Side-chain swaps in a minibinder against a DUF86 domain-containing protein

The site on this bacterial DUF86 domain-containing protein mixes two kinds of chemistry. Nonpolar side chains lie along its helices and a connecting loop, interspersed with arginines and aspartates. A binder has to cover the greasy surface without leaving the neighboring charges cut off from both water and a partner.

The target sequence is: MVEADVLRRRIDALLDYLNRLEPFGAVDRTKFIAERDVHHLAERYLHLATESALDIANQLIADAGLEAPNTYRDAFAILTKHGVLDEELGKRLQLWAGMRNILVRLYLDIDHGITWDTIRNDLGDLRRLAEIAAAKL

The starting binder, 87 residues long, is: RPKLTPAEKRRAAARIAFAVVRVVKKYIPPDMSGIEAAWLVDEAYDYTLEELNNGIDALLDLADDDIPDDDEDQKPFRKRIVARVLQ

Backbone model:
Amino acid sequence: MVEADVLRRRIDALLDYLNRLEPFGAVDRTKFIAERDVHHLAERYLHLATESALDIANQLIADAGLEAPNTYRDAFAILTKHGVLDEELGKRLQLWAGMRNILVRLYLDIDHGITWDTIRNDLGDLRRLAEIAAAKL
Amino acid sequence: RPKLTPAEKRRAAARIAFAVVRVVKKYIPPDMSGIEAAWLVDEAYDYTLEELNNGIDALLDLADDDIPDDDEDQKPFRKRIVARVLQ
């Protein structure tokens, strides 16, 4: 019961961040890149979405009694190895480790075209993770 | 010549890695997805930083006649590095 409540809150948080992110993909690309307040807010939500995805992955691992991950990428690889994620989604979610690292380590030189394009085209990966986690409730 | 401190070496390595990333960004194919491009940028940064850190350590080992001898297992490895560089 407590574990299910925690997972539900994590899924709700991720979905909230994804819903807040989607309108930014409809913003004109040139405007998104040029307007600091626009891309900073979007990139803050993007960072929070990546952290929520990791929290969900780690909880799914712990609830299934699987091996503990060492890195962000390990969490999604472990879930793929054990059939929780199909191989294609697992590979895509491991690419998201790069986005998280850019937002954390390269924050002074973020390419706002990359973040815009990710928000416009790639959020489905995180929605699929949320759907998989919701099915485990 | 003044020696760089470890902190100065880390800052220099990071500056070079940032410069490499800026170059890599110019060559990202326009049809590459955002999440794939993010991965590429992160990999270029990590690869460059790792190679610079490893290269600096190897160069320090080659230049240091008084390398501390607290790990006998590493002596043959260091000698192989020197031999490779001199070829």
């Amino acid at each position: 019961m407590v574990e299910a409540d925690v997972l539900r809150r994590r899924i709700d948080a991720l979905l909230d961040y994804l819903n807040r992110l989607e309108p930014f993909g409809a913003v004109d690309r040139t405007k998104f890149i040029a307007e600091r307040d626009v891309h900073h807010l979007a990139e803050r939500y993007l960072h929070l979405a990546t952290e929520s995805a990791l929290d969900i992955a780690n909880q799914l691992i712990a609830d299934a009694g699987l091996e503990a991950p060492n890195t962000y990428r390990d969490a999604f690889a472990i879930l793929t190895k054990h059939g929780v994620l199909d191989e294609e989604l697992g590979k895509r979610l491991q690419l998201w480790a790069g986005m998280r690292n850019i937002l954390v380590r390269l924050y002074l030189d973020i390419d706002h075209g990359i973040t815009w394009d990710t928000i416009r085209n790639d959020l489905g990966d995180l929605r699929r993770l949320a759907e998989i986690a919701a099915a485990k409730l | 010549r003044p020696k760089l401190t470890p902190a100065e070496k880390r800052r220099a390595a990071a500056r070079i890695a940032f410069a490499v990333v800026r170059v890599v960004k110019k060559y990202i194919p326009p049809d590459m997805s955002g999440i794939e491009a993010a991965w590429l940028v992160d990999e270029a940064y990590d690869y460059t930083l790792e190679e610079l850190n490893n290269g600096i350590d190897a160069l320090l080992d080659l230049a240091d006649d008084d390398i501390p001898d607290d790990d006998e297992d590493q002596k043959p490895f260091r000698k192989r590095i020197v031999a490779r560089v001199l070829q």

The structures and binding changes all come from computed predictions for each variant, not from measurement.

At the start, the binder's second helix makes most of the contacts. Its Ile35 sits among target Leu95, Trp96 and Met99, and its Asp42, Glu43 and Asp46 pair with target arginines. The first helix reaches the target loop around Asp109. Each trial makes one or more swaps in the baseline, the best design so far, and is judged against it.

Trial 1 combines F18L, E43A and Q74Y, and the variant is predicted to bind about as well as the baseline. Binder Phe18 rests on target Leu106, whereas the smaller leucine meets target Asp109. Alanine at position 43 gives up the salt bridge to target Arg73, and position 74 has no lasting contact in either form. Binder Tyr45 also leaves target Arg105. The Arg73 bridge seems dispensable in this combination, but the swaps are not kept.

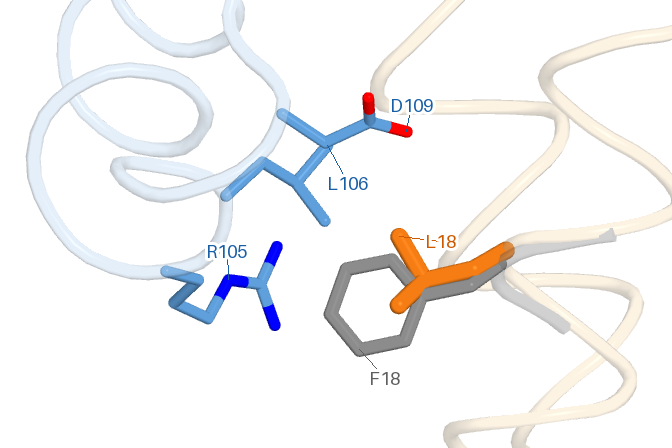
F18L near target Arg105, Leu106 and Asp109, with the old side chain gray, the new one orange and target residues blue. Only one of the repeated predictions is pictured each time, with dashes for its possible hydrogen bonds; the description keeps to bonds found in a majority of the models.

In trial 2, as far as predicted binding goes, A58E is neutral. Neither alanine nor glutamate at this position in the third helix holds a target contact, so the added charge apparently has nothing to act on. The baseline stays.

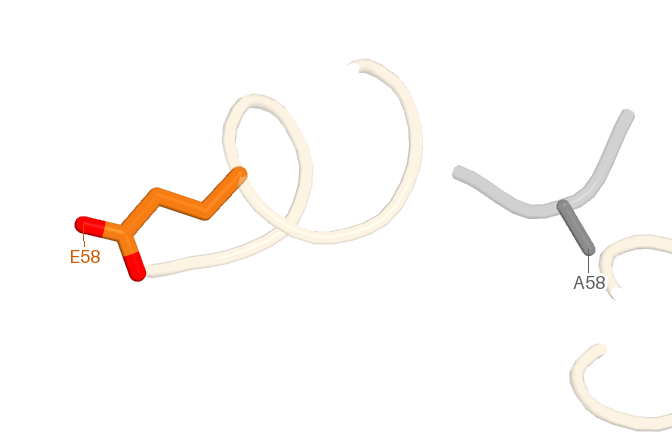
A58E, with the old binder laid onto the new pose and no target residue close enough to draw.

Trial 3 introduces K25Y, E36K and E43L, which produce a loss in predicted binding. In the baseline, binder Lys25 bonds to both the side chain and backbone of target Asp109, binder Glu36 grazes target Leu95, and binder Glu43 pairs with target Arg73. The variant has no reliable placement, so its contacts are unknown. Removing two salt bridges while reversing a charge is a plausible cause, though no single swap can be blamed.

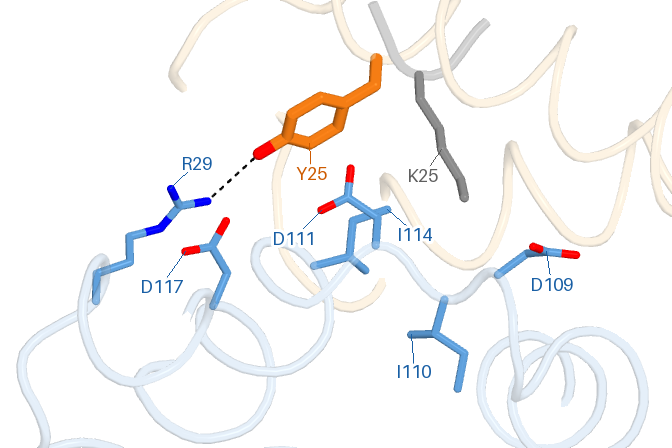
K25Y with target residues including Asp109, Asp111 and Asp117.

Trial 4 evaluates A38F, and the prediction is unfavorable. Binder Ala38, on the second helix, puts its methyl group against target Met99. With phenylalanine there, the binding arrangement becomes uncertain. The likely inference is that the helices approach too closely here to admit a ring without rearranging.

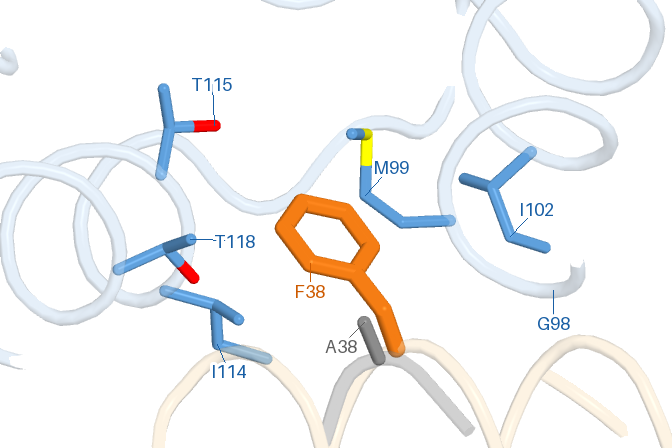
A38F with target residues including Gly98, Met99, Ile102 and Ile114.

In trial 5, computed affinity following I35W turns out lower. Besides its nonpolar contacts with target Leu95, Trp96 and Met99, binder Ile35 makes backbone hydrogen bonds to target Thr118 and Asp122. The tryptophan variant cannot be placed with confidence. Since tryptophan is also hydrophobic, the result suggests that this spot selects for size and shape as well.

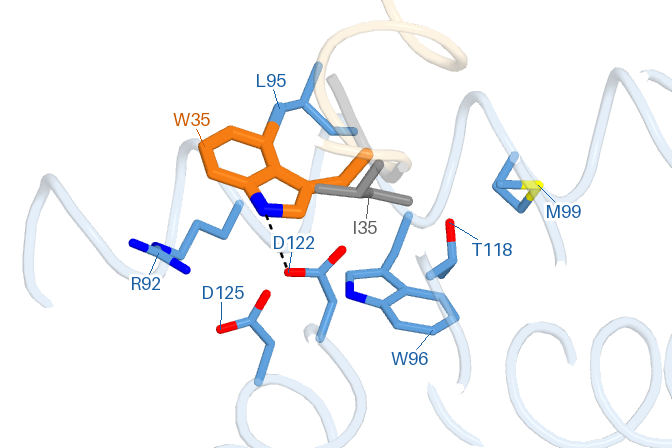
I35W with target residues including Leu95, Trp96, Met99 and Asp122.

The trial 6 variant, carrying S33A, I35V and Y45R, is expected to bind less strongly. Binder Ser33 only brushes target Asp122, while binder Tyr45 lies against target Arg105 and Leu106. No trustworthy complex emerges after the swaps. Valine may underfill the space that Ile35 occupies, and arginine at position 45 may repel target Arg105, but the trial cannot separate these effects.

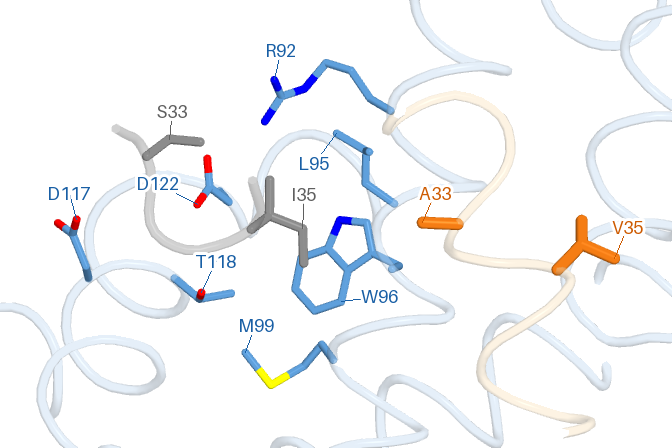
I35V and S33A, with the variant laid onto the earlier design's pose, near target Leu95, Trp96, Met99 and Asp122.

For trial 7, with I35R, D42E and D46N, the modelled interface binds worse. Binder Asp42 ordinarily fits against target Gly98, hydrogen bonds to target Asn101 and shares target Arg105 with binder Asp46. The variant's position is unresolved. Chemically, the swaps bring a charge to a nonpolar patch, lengthen one acid and neutralize the other, and any of these could hurt.

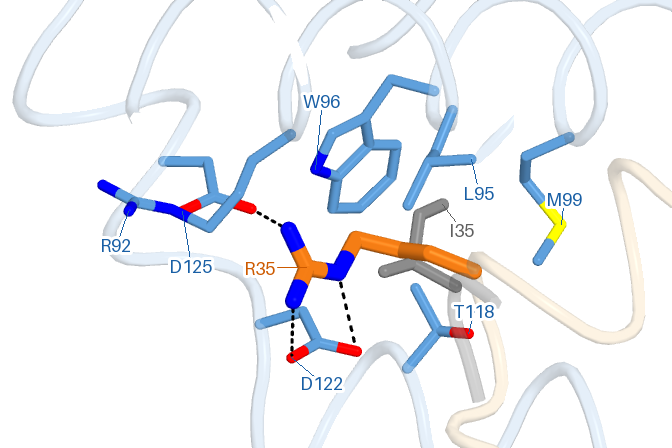
I35R with target residues including Arg92, Leu95, Trp96 and Asp122.

In trial 8, the set F18D, G34Y and A37I is detrimental to predicted binding. Beforehand, binder Phe18 touches target Leu106, the Gly34 backbone bonds to target Thr118 and Asp122, and binder Ala37 meets target Ile114. The new contacts cannot be read reliably. Aspartate removes a nonpolar surface, while the other two swaps add bulk where the second helix presumably needs to lie close.

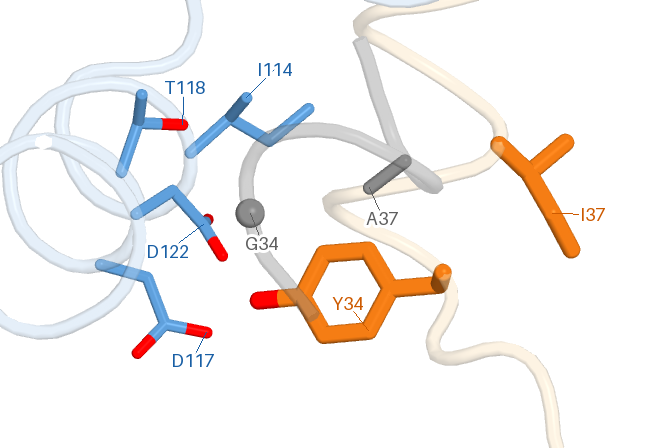
G34Y and A37I, with the variant laid onto the earlier design's pose, near target Ile114, Asp117, Thr118 and Asp122.

Introduced in trial 9, S33H, G34Y and E36I produce a loss in modelled binding. Binder Ser33 and Glu36 make only glancing contact, with target Asp122 and Leu95 respectively, and the variant finds no convincing fit. Sharing G34Y with the previous trial casts suspicion on that swap without isolating it. The starting design is still the baseline.

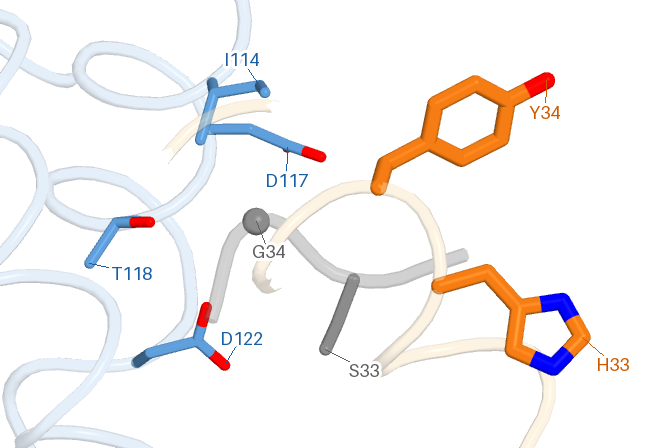
G34Y and S33H, with the variant laid onto the earlier design's pose, near target Ile114, Asp117, Thr118 and Asp122.

Trial 10 evaluates I28E, and the prediction is strongly favorable. Binder Ile28, in the loop between the first two helices, just skims target Ile114, and the glutamate keeps no target contact at all. The other changes appear along the first helix. Binder Arg11 gains packing and a salt bridge with target Asp109, and binder Ala14 settles on target Leu106. Meanwhile, binder Arg22 and Lys25 give up their bridges to Asp109, and Lys25 also loses its hydrogen bond to that residue's backbone.

One reading is that a loop residue preferring water lets the first helix sit differently against the target. The mechanism is an inference, but the gain belongs to this one swap, and I28E joins the baseline.

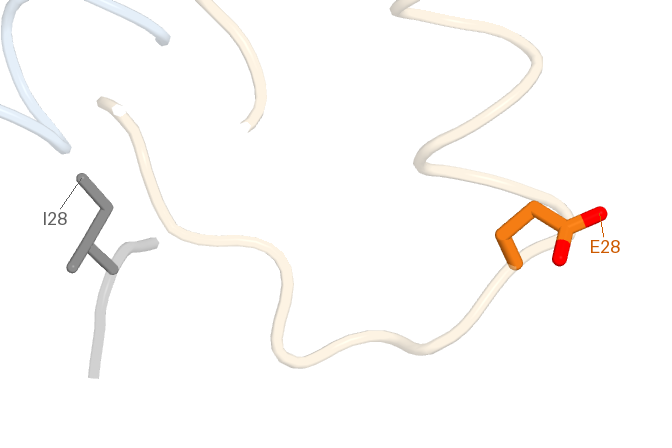
I28E, with the old binder laid onto the new pose and no target residue close enough to draw.

In trial 11, predicted affinity following G34K turns out far lower. The lysine leans on target Asp117 and Asn121, but glycine's backbone hydrogen bonds to target Thr118 and Asp122 disappear. Its neighbors suffer too: binder Ile35 loses target Met99 and its bond to Thr118, and binder Ala37 loses target Ile114. A large side chain here appears to pry the start of the helix away, which also fits both G34Y variants.

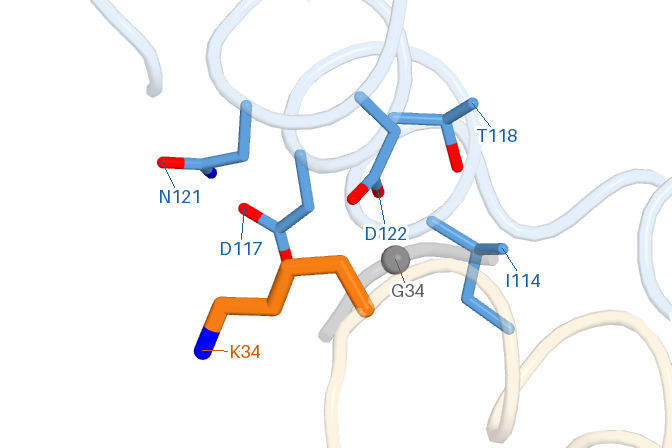
G34K with target Ile114, Asp117, Thr118, Asn121 and Asp122.

The K3R variant of trial 12 is expected to bind about as strongly as the baseline. The swap preserves a positive charge near the binder's amino terminus, where neither residue engages the target. A salt bridge from binder Arg22 to target Asp111 drops out at no evident cost. Lys3 is retained.

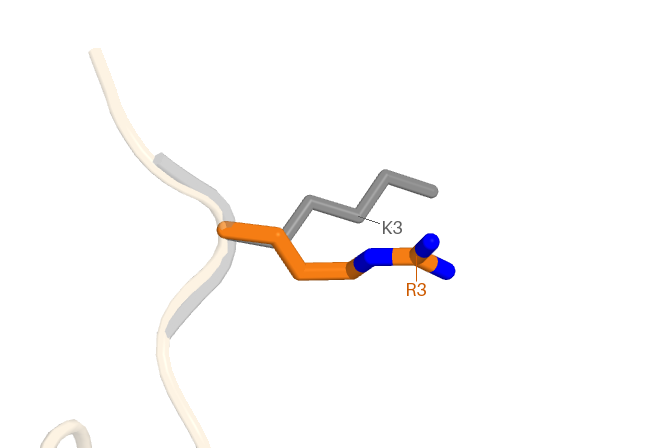
K3R, with no target residue close enough to draw.

For T48V in trial 13, the modelled interface binds no differently. Valine replaces a hydroxyl with a methyl group while keeping threonine's branched shape. Although position 48 belongs to the second helix, neither residue makes a persistent target contact, and the baseline stands.

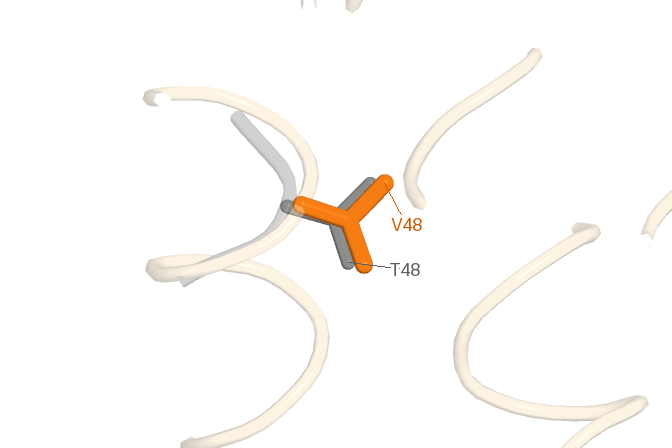
T48V, with no target residue near enough to show.

In trial 14, the combination of R15Y, S33A and I35Y is strongly detrimental to predicted binding. Binder Arg15 has a salt bridge to target Asp109, and its replacement holds no contact. Position 33 remains marginal. Binder Tyr35 keeps target Leu95 and Trp96 and reaches Arg92, but loses Met99 and the backbone bond to Asp122. Binder Gly34 loses its backbone bonds as well, and Arg11 stops packing against target Asp109.

New contacts from binder Ala38 to target Ile102 and from binder Arg84 to target Asp109 do not compensate. A poorly fitting ring at position 35 would agree with I35W, although the missing Arg15 bridge may contribute.

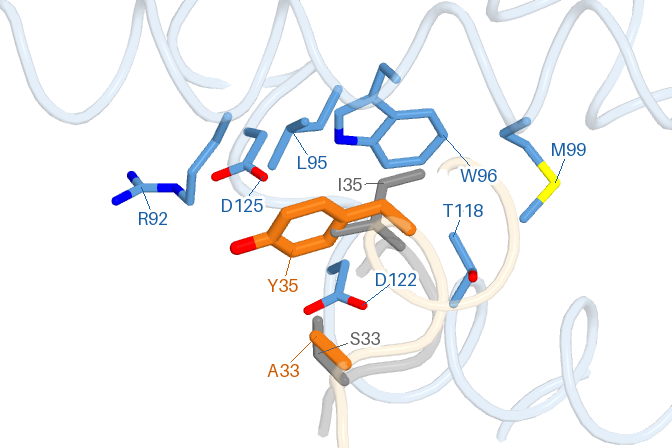
I35Y and S33A with target residues including Arg92, Leu95, Trp96, Met99 and Asp122.

Introduced in trial 15, K79R produces no net change in predicted binding. One basic residue replaces another on the fourth helix, and neither has a stable partner on the target. The swap is set aside.

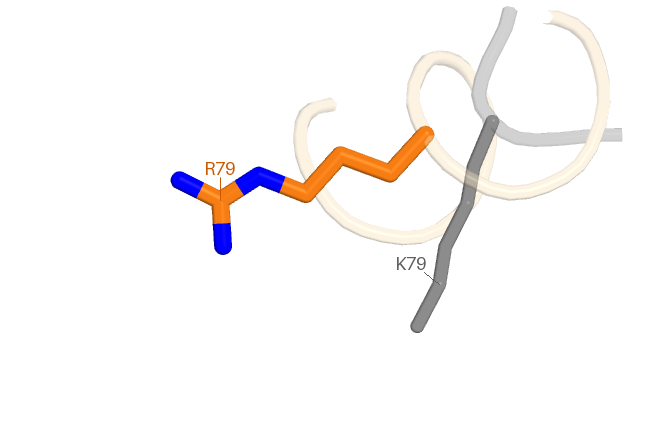
K79R, with no target residue within drawing range.

Trial 16 evaluates A58E, now alongside Glu28, and the computed effect is neutral. Even with the first helix's contacts rearranged, binder position 58 remains outside the interface, so the result echoes trial 2 and alanine stays.

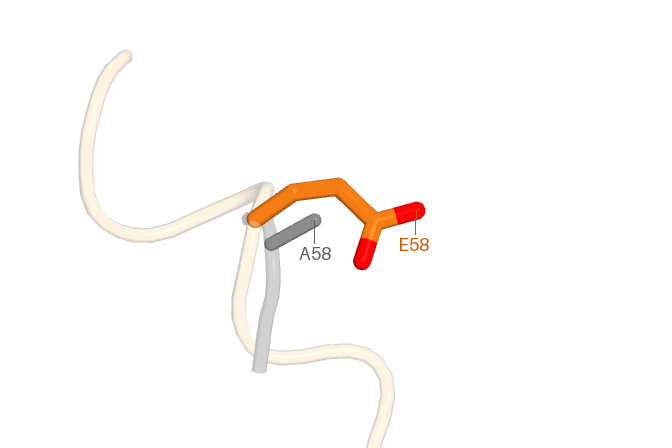
A58E, with no target residue close enough to draw.

In trial 17, modelled affinity following I56N, P76A and K79R turns out essentially unchanged. The swaps make a binder loop more polar and alter the fourth helix, including removing a proline. None of these positions engages the target before or after, and none of the swaps is carried forward.

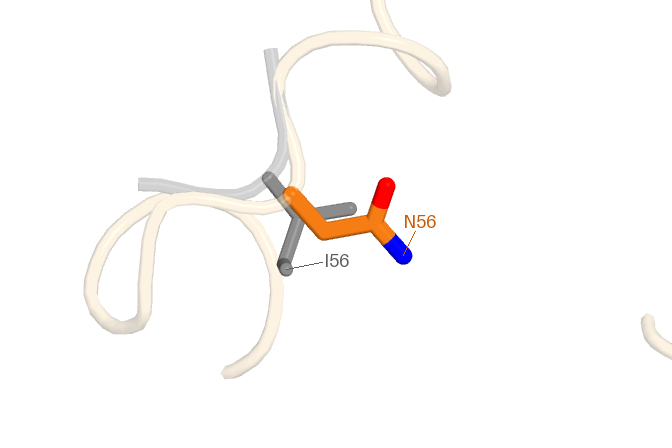
I56N, with no target residue near enough to show.

The trial 18 variant, with A19R, T48V and Q74V, is expected to bind more strongly. These positions, in the binder's first, second and fourth helices, have no lasting target contact in either design, so the contacts do not explain the gain. T48V alone is neutral in trial 13, which points toward the other swaps or the combination. Arg19 might add a longer-range attraction to the target's acidic loop, but that is conjecture. All three swaps join the baseline.

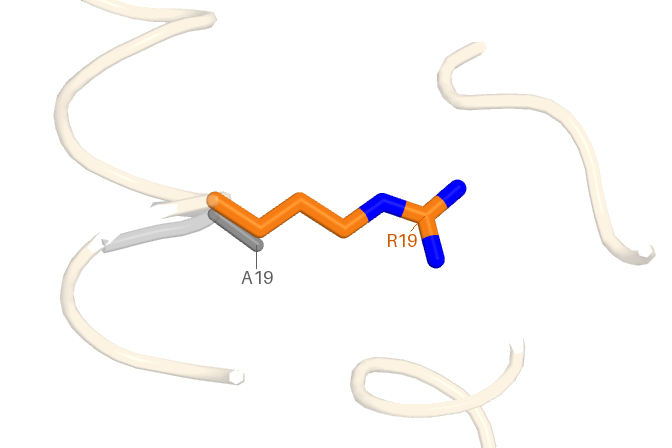
A19R, with no target residue within drawing range.

For trial 19, with F18Q, A38W and D42F, the predicted interface binds far worse. In this baseline, binder Phe18 spreads across target Ile102, Leu106, Asp109, Ile110, Asp111 and Ile114. Glutamine adds hydrogen bonds to the target backbone at Asp109 and Asp111 but gives up Ile102 and Ile114. Binder Trp38 keeps target Met99 and adds Ile102, Leu103, Ile110 and Ile114. Binder Phe42 lies against target Ile102 and Arg105, without aspartate's hydrogen bond to Asn101 or salt bridge to Arg105. Binder Arg11 and Ala14 also let go of target Asp109.

The blame cannot be divided, but touching more residues, as the tryptophan does, evidently need not mean a better fit. Its bulk may displace neighboring contacts, consistent with A38F.

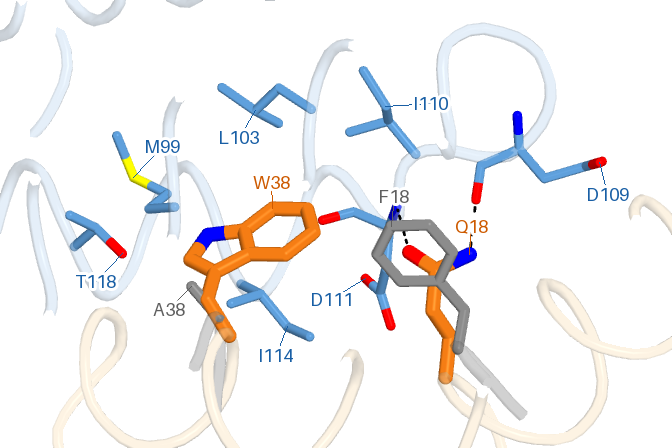
F18Q and A38W with target residues including Met99, Leu103, Asp109, Ile110 and Asp111.

The best design is therefore the one from trial 18, carrying A19R, I28E, T48V and Q74V. It is predicted to bind far better than the start, and its interface is modelled with confidence.

Its sequence is: RPKLTPAEKRRAAARIAFRVVRVVKKYEPPDMSGIEAAWLVDEAYDYVLEELNNGIDALLDLADDDIPDDDEDVKPFRKRIVARVLQ

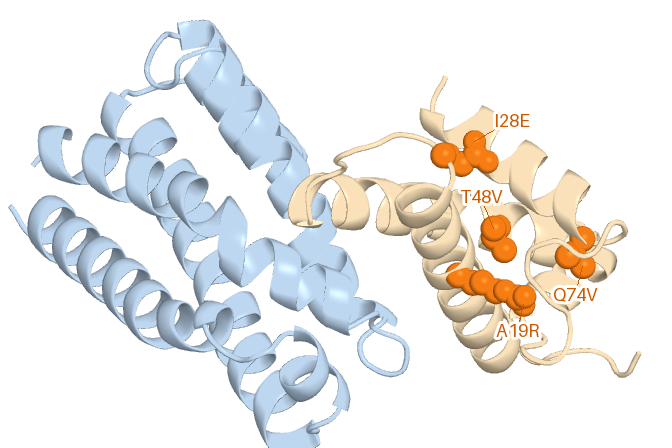
The whole final complex, with the target pale blue, the binder pale orange and the side chains that differ from the start as orange spheres.

Against this target, the predictions favor a closely seated second helix. It begins with binder Gly34 and Ile35, whose backbones hydrogen bond to target Asp122 while the isoleucine fits against target Leu95, Trp96 and Met99. Small side chains at binder Ala37 and Ala38 meet target Ile114 and Met99, and binder Trp39, Val41 and Tyr45 extend the nonpolar cover. Binder Asp42 and Asp46 supply negative charge for target Arg105, whereas the bridge from Glu43 to target Arg73 appears less important.

On the first helix, the favored design lays Phe18 across the target loop and its flanking nonpolar residues, with Ala14 close beside it. Binder Arg11, Arg22 and Lys25 pair with target Asp109, Asp111 and Asp117, respectively. Glutamate is strongly preferred to isoleucine at binder position 28, despite holding no contact itself.

The clearest things to avoid are larger side chains at binder positions 34, 35 and 38, where single swaps each lower predicted binding. Replacing Asp42 or Asp46 also looks risky, though that evidence comes only from combined swaps. Changes away from the interface are usually predicted to be neutral, yet both gains come from such peripheral positions, so the predictions favor preserving the close-fitting center and varying the residues around it.